# Designing an antibody against a ribonuclease P protein

The starting design is an antibody Fv set against the protein component of ribonuclease P from Bacteroidota.

Target: MPHNNRYPKWERLCNVRSIATLFETGESCFNFPLKIYFIKNSLSHNRVLITVPKRGHKRAVDRNLLKRRIKESWRVIDKEAVSVHGMDLALVYIGTTIADYHKIFKSLSDGLEKIKERSA

Starting design: VH: QVQLQQSGPGLVKPSQTLSLTCGISGDSITSSNVAWNWLRQSPSRGLEWLGRTSVRSTTFNDYAVSMKSRITINPDTSRNQFSLQLNSVTPEDTAVYYCARLYSIVTLDDMERMDVWGRGTLVTVSS VL: QSVLTQPPSASGTPGQRVTISCSGSSSNIGEANVNWYQQVPGKPPKLLIYYTDKRASGVSDRFSGSKSGTSASLAISGLQSEDEADYYCEAVESNTNDRVFGGGTKLTVL

Computed backbone of the complex, before any changes:
């Protein structure tokens, strides 16, 4: 099974300095209920941080549900079709409710398309 | 201390292009976590968001759906300013026009807000 | 016609508590945070409340914000004559990503 919709460890952005660089110097794209931070990396693959701020969603169950929906959306999106390649990204949830999967997927997909169109 | 200085003509004839400029002091147009907005205010329509530009290595322009066929917002990084062009104006475009900085906190809590405003420019569209 | 609906006016006497409502929909206030601006006549709007309930720097703790369902509320306690101004709510419209405003509420201190 060469097609892998999982979110493997090497695609996780977890390096503290790289995360700081991303938020300090990276670019951002707004597409409610997501804000997408991104910066070109020097790797052959994307790395992604998925975050749901605790201030907006106090229950861990709710934050984990939203993170799973964002992770699933990221796994399923065809990164070649949207030309997202060799990037460090942060996918930040900014909605005040628990959006369903369909809304999150559309938001992420449209946001990545905006990034493609501006980065050409 | 960040300040926004607006300039541009106060009278525009119908069907012409409204052009305004907003100069930025105390901040850079390319600062991360900000976007540079145009808004307007009239007695009949109240306060309206027109659009914004956010500028790094790429430029993202976002325009209000009702305005997107007529509006252009252009950053000028060398002059640290951004402009508004609104085409084909009618008397209904008469308003006080504002520029404003939309600021997001660098932390993971995205708390977007328009924290700095220009003083406003009255633009009258009349023959 | 504003996207968010506010009462056109509100009033109170010094020392009283006043609330200003802002009614939206599930596609804006129902799922997005609300900002509030104070506007003194002849001046630009000034940020008062952001992220639904956070006060901007230098804003008195007499001001508070909240939301429930598709409505938001600005509360002003210990009303003072200097609170006489227009008040506007703002949120993101998720269908368009536009920032949308209420029609404004003129607060009179009697």
């Amino acid at each position: 099974m060469p097609h892998n919709n999982r979110y493997p460890k090497w695609e996780r952005l977890c390096n503290v300095r790289s995360i700081a660089t991303l938020f300090e110097t990276g670019e951002s794209c707004f597409n409610f209920p997501l804000k997408i931070y991104f910066i070109k990396n020097s790797l052959s693959h994307n790395r992604v941080l998925i975050t749901v701020p605790k201030r907006g969603h106090k229950r861990a169950v709710d934050r984990n549900l939203l993170k799973r929906r964002i992770k699933e959306s990221w796994r399923v999106i065809d990164k070649e079709a949207v030309s997202v390649h060799g990037m460090d990204l942060a996918l930040v949830y900014i909605g005040t409710t628990i959006a369903d999967y369909h809304k999150i997927f559309k938001s992420l997909s449209d946001g990545l398309e905006k990034i493609k169109e501006r980065s050409a | 201390q960040v300040q926004l200085q607006q300039s541009g003509p106060g009278l525009v004839k119908p069907s012409q292009t409204l052009s305004l400029t907003c100069g930025i002091s105390g901040d850079s147009i390319t600062s991360s976590n900000v976007a540079w907005n145009w808004l307007r205010q009239s007695p009949s329509r109240g306060l309206e968001w027109l659009g914004r530009t956010s500028v790094r290595s790429t430029t993202f322009n976002d325009y209000a759906v009702s305005m997107k066929s007529r509006i252009t917002i252009n950053p000028d990084t060398s002059r640290n300013q951004f402009s508004l062009q609104l085409n084909s104006v009618t008397p209904e475009d008469t308003a006080v026009y504002y520029c404003a900085r939309l600021y997001s906190i660098v932390t993971l809590d995205d708390m977007e807000r328009m924290d700095v405003w220009g003083r406003g420019t009255l633009v009258t569209v009349s023959s | 016609q504003s996207v968010l609906t506010q009462p056109p006016s509100a009033s109170g006497t010094p020392g009283q508590r006043v609330t200003i409502s802002c009614s939206g929909s599930s596609s804006n206030i129902g799922e997005a945070n609300v900002n509030w601006y104070q506007q003194v006549p002849g001046k630009p709007p000034k940020l008062l409340i952001y992220y639904t309930d956070k006060r901007a720097s230098g804003v008195s703790d007499r001001f508070s914000g909240s939301k429930s369902g598709t409505s938001a509320s600005l509360a002003i306690s210990g009303l003072q004559s200097e609170d006489e101004a227009d008040y506007y709510c703002e949120a993101v419209e998720s269908n368009t990503n536009d920032r949308v405003f209420g029609g404004g509420t003129k607060l009179t201190v009697l």

Numbering is sequential along each chain. Heavy-chain CDR-H2 lies against target E27 and a patch around F38, while CDR-H3 reaches target F23, K35 and R55. The light chain covers target F30, F32 and T96.

Every structure, and every gain, loss or tie, is computed rather than measured. Each design is compared with the incumbent, the best so far.

## Design 1

How does light-chain G30P + E31V fare?

Prediction: It is strongly disfavored by the calculation, with no reliable pose. In CDR-L1, G30 only grazes the target, but E31 hydrogen-bonds to target T96 and pairs with K103. Valine cannot keep that salt bridge, and proline may distort the loop.

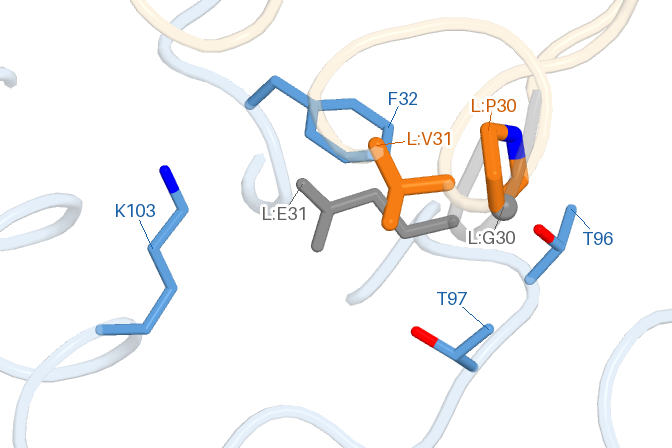
Light-chain G30P + E31V near target F32, T96 and K103, with old side chains gray, new ones orange and target residues blue. Only one of the repeated predictions is pictured each time, with dashes for its possible hydrogen bonds; some don't hold up in repeat predictions, and the text doesn't count them.

## Design 2

What does heavy-chain R56I + S104Q do?

Prediction: Predicted affinity is lower. Isoleucine in CDR-H2 still touches target E27 but loses arginine's hydrogen bond to the T25 backbone. Glutamine in CDR-H3 rests against target K35 without serine's hydrogen bond. Either loss could contribute.

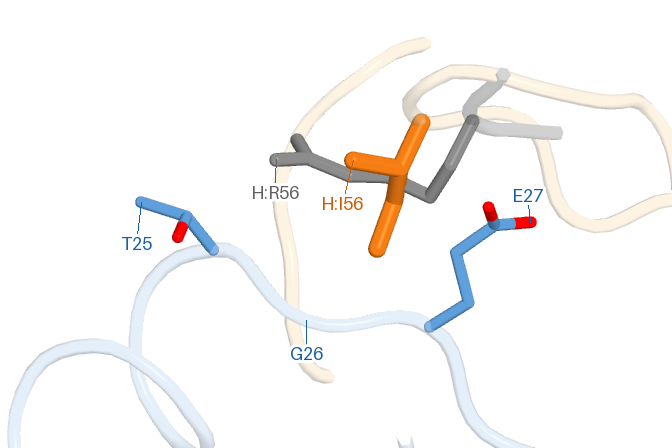
Heavy-chain R56I beside target T25 and E27.

## Design 3

What follows from heavy-chain I105Y + light-chain N97E?

Prediction: Predicted affinity is much lower, and the pose is uncertain. Heavy-chain I105 only brushes target Y37, whereas N97 in CDR-L3 hydrogen-bonds to target N31 and the F32 backbone. Glutamate lacks asparagine's donor group, though tyrosine's bulk could also matter.

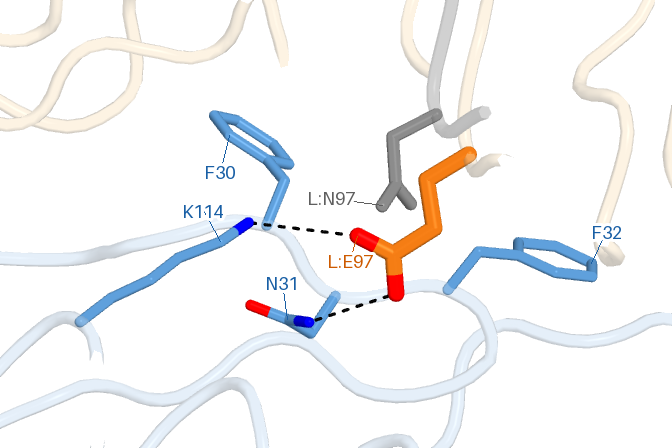
Light-chain N97E near target F30, N31 and F32.

## Design 4

How does heavy-chain D109S + light-chain I29H compare?

Prediction: The calculation strongly disfavors it and finds no dependable pose. Serine removes a CDR-H3 negative charge beside target R55. Light-chain I29 has no lasting target contact, so histidine might act by disturbing CDR-L1.

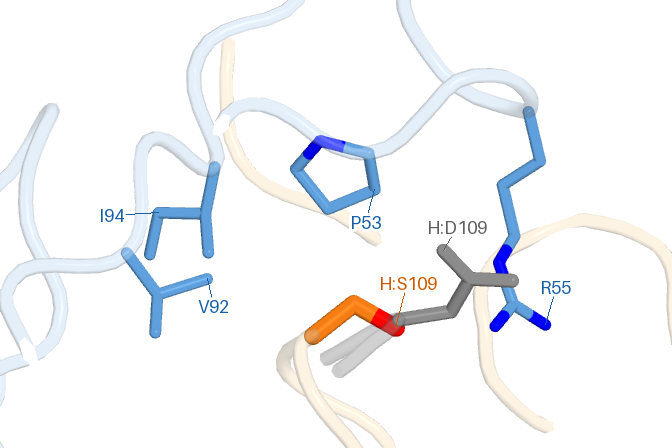
Heavy-chain D109S near target P53 and R55.

## Design 5

Where does heavy-chain L108I + light-chain A32F stand?

Prediction: It is heavily disfavored by the calculation, with its placement unresolved. Heavy-chain L108 meets target F23 and T51, and light-chain A32 sits against target F32. Isoleucine branches differently, while phenylalanine may not fit in alanine's space.

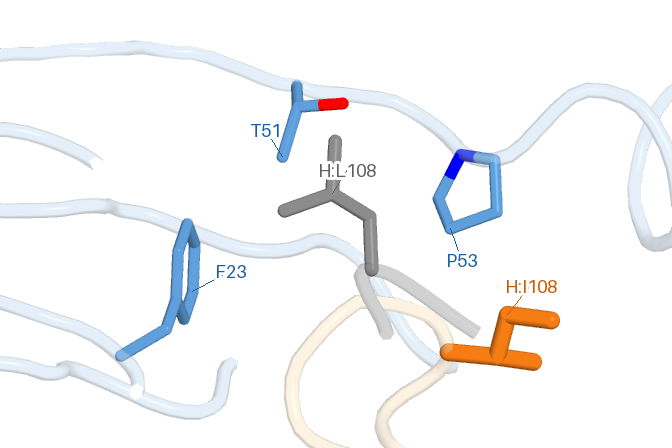
Heavy-chain L108I, laid onto the earlier pose, near target F23, T51 and P53.

## Design 6

What comes of heavy-chain S32T + L108E?

Prediction: Predicted affinity is essentially unchanged, so the incumbent stays. Threonine in CDR-H1 keeps the hydrogen bond to target E24's backbone and adds contact with E24 and T25. Glutamate gives up leucine's hydrophobic contacts and only skims target R55. The effects may cancel, or both may be small.

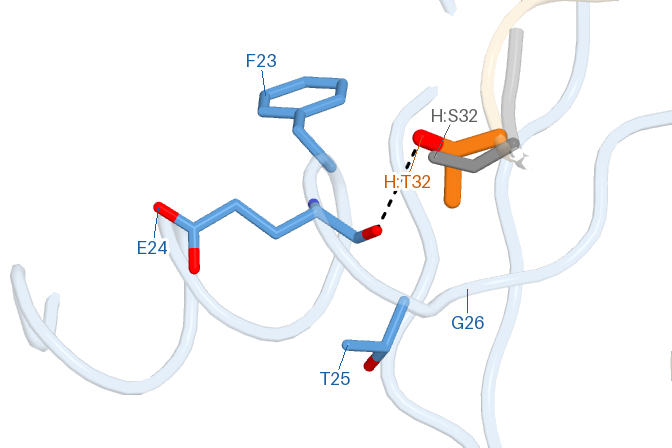
Heavy-chain S32T beside target E24 and T25.

## Design 7

How does heavy-chain N33F + light-chain E31S perform?

Prediction: The calculation disfavors it. Phenylalanine in CDR-H1 makes fuller contact with target F23 and reaches E24, and heavy-chain D110 gains a hydrogen bond to target Y37. Serine preserves the backbone bonds to target T96 but loses the K103 salt bridge, which may outweigh those gains.

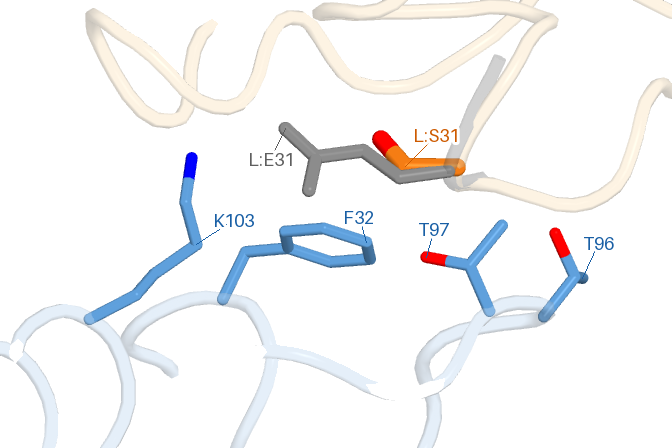
Light-chain E31S near target F32, T96 and K103.

## Design 8

What happens with heavy-chain E112D + light-chain V92Y?

Prediction: Predicted affinity is far lower, with no trustworthy pose. Heavy-chain E112 pairs with target K35, which the shorter aspartate may struggle to reach. V92 in CDR-L3 nestles against target F30 and F32, where tyrosine may be too large.

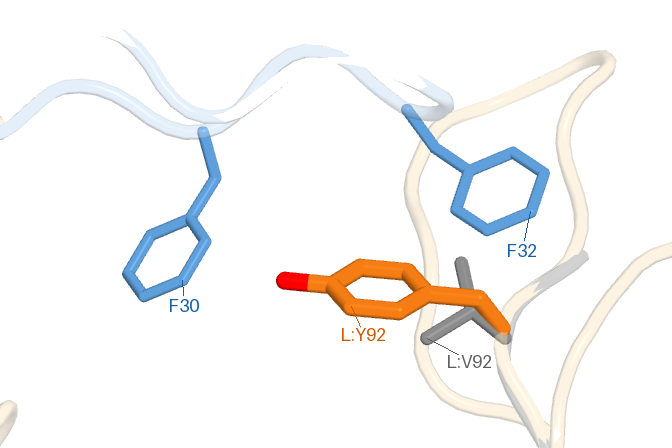
Light-chain V92Y beside target F30 and F32.

## Design 9

What is the effect of heavy-chain S54R + R56K?

Prediction: It is favored by the calculation and becomes the incumbent. The local contacts do not explain why: arginine replaces a noncontacting serine and approaches the like-charged target K35, while lysine keeps contact with E27 but loses T25. A CDR-H3 shift may help, since heavy-chain V106 and D110 now engage target Y37, although D110 leaves I94.

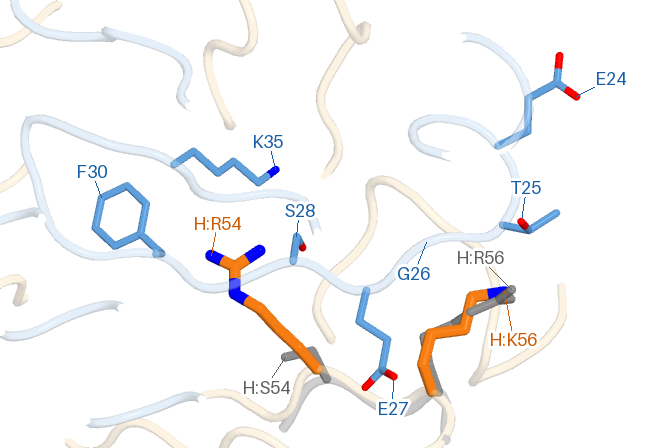
Heavy-chain S54R + R56K near target T25, E27 and K35.

## Design 10

How does heavy-chain K56Y + light-chain Y51M fare?

Prediction: The calculation strongly disfavors it, leaving the pose in doubt. Tyrosine removes a positive charge beside target E27. Methionine in CDR-L2 removes a ring lying against target R55 and cannot reproduce its hydroxyl's bond to the G56 backbone.

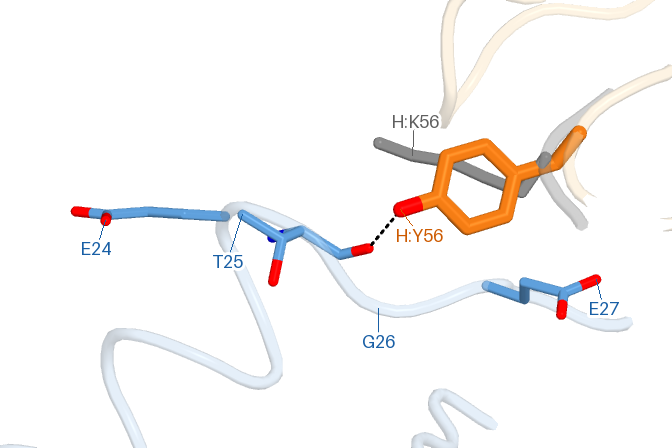
Heavy-chain K56Y near target T25 and E27.

## Design 11

What does heavy-chain T59V + light-chain N33D bring?

Prediction: Predicted affinity is higher, making this the incumbent. Heavy-chain position 59 still grazes target R118, and light-chain position 33 still touches target T96, so direct contacts explain little. Target R55 switches its salt bridge from heavy-chain D109 to light-chain D53. Heavy-chain D110 loses target V92, and light-chain Y51 loses its G56 bond. Added negative charge may suit this basic region.

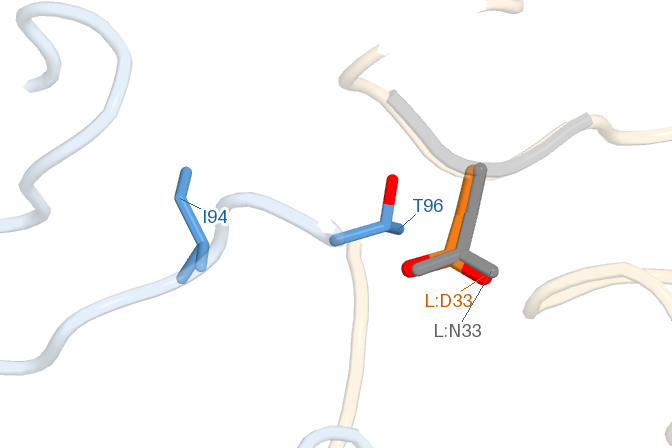
Light-chain N33D near target I94 and T96.

## Design 12

How does heavy-chain S104D + light-chain K54Q compare?

Prediction: Predicted affinity is lower. Aspartate turns serine's hydrogen bond with target K35 into a salt bridge. Glutamine in CDR-L2 replaces a like-charge encounter with target R55 by a hydrogen bond. Both look helpful, so the contacts leave the decline unexplained.

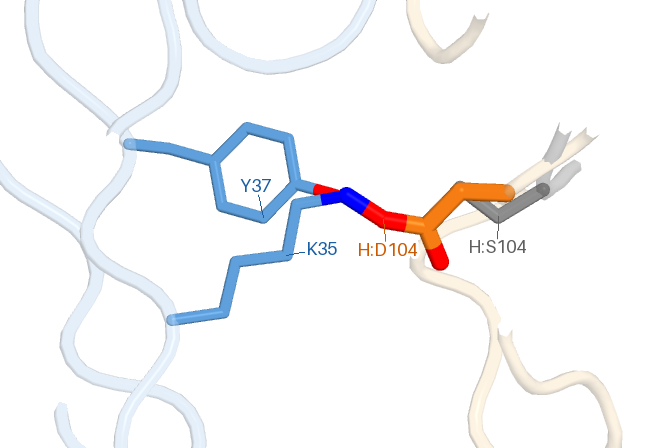
Heavy-chain S104D beside target K35 and Y37.

## Design 13

What results from light-chain Y51I + S94D?

Prediction: This pair is disfavored by the calculation. Aspartate in CDR-L3 keeps contact with target F32 and adds a salt bridge to K103, while heavy-chain D110 regains target V92. Isoleucine still touches target R55 and bonds to it through the backbone. Losing tyrosine's broad ring may cost more than these additions return.

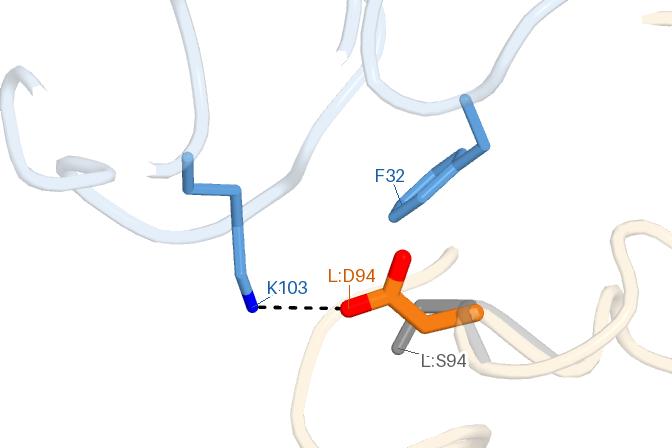
Light-chain S94D near target F32 and K103.

## Design 14

Where does heavy-chain S104D + I105K stand?

Prediction: Predicted affinity is higher, and this becomes the incumbent. Aspartate forms a salt bridge and a backbone hydrogen bond with target K35. Lysine pairs with target E24, where isoleucine had no lasting contact. Heavy-chain V106 gains a backbone bond to target Y37 and contact with I94, and heavy-chain E112 meets target F30. S104D also appears in the disfavored design 12, so its partner replacement seems to matter.

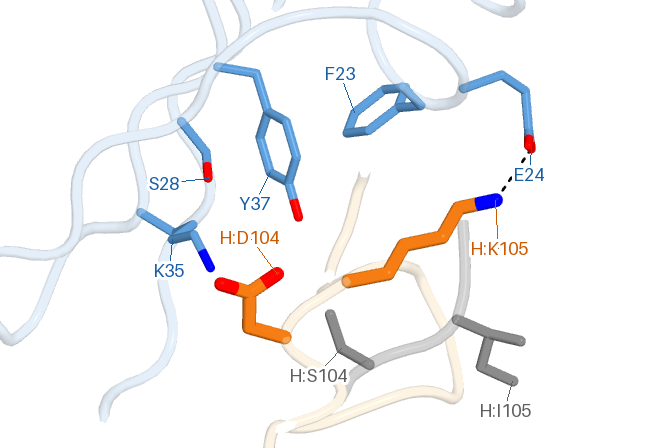
Heavy-chain S104D + I105K near target E24, K35 and Y37.

## What this target wants

Design 14 is the overall best, with a confidently modelled interface and much higher predicted affinity than the start. It carries heavy-chain S54R + R56K + T59V + S104D + I105K and light-chain N33D.

Final design: VH: QVQLQQSGPGLVKPSQTLSLTCGISGDSITSSNVAWNWLRQSPSRGLEWLGRTRVKSTVFNDYAVSMKSRITINPDTSRNQFSLQLNSVTPEDTAVYYCARLYDKVTLDDMERMDVWGRGTLVTVSS VL: QSVLTQPPSASGTPGQRVTISCSGSSSNIGEADVNWYQQVPGKPPKLLIYYTDKRASGVSDRFSGSKSGTSASLAISGLQSEDEADYYCEAVESNTNDRVFGGGTKLTVL

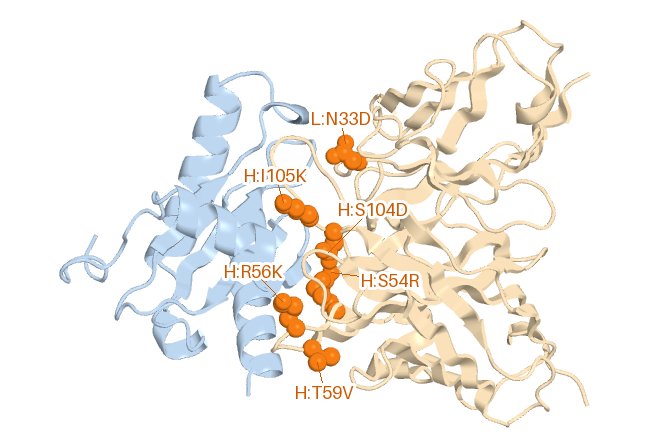
The final complex, with the target pale blue, the binder pale orange and side chains that differ from the start as orange spheres.

Because replacements come in pairs, single-position lessons remain inferences. The predictions favor acidic partners for the target's basic residues: heavy-chain D104 and E112 for K35, heavy-chain D109 and light-chain D53 for R55, and light-chain E31 for K103. They favor positive side chains at heavy-chain 105 and 56, near target E24 and E27, with the hydroxyls of heavy-chain S57 and T58 bonding to E27.

The favored designs keep aromatic rings at heavy-chain F60, against target F38 and I115, and light-chain Y51, against target R55. Around target F30 and F32, they retain compact light-chain A32 and V92 and the amide of N97.

The predictions argue against adding bulk at that aromatic patch, stripping charge from light-chain E31, or placing proline or histidine just before it. A new salt bridge alone does not ensure higher predicted affinity.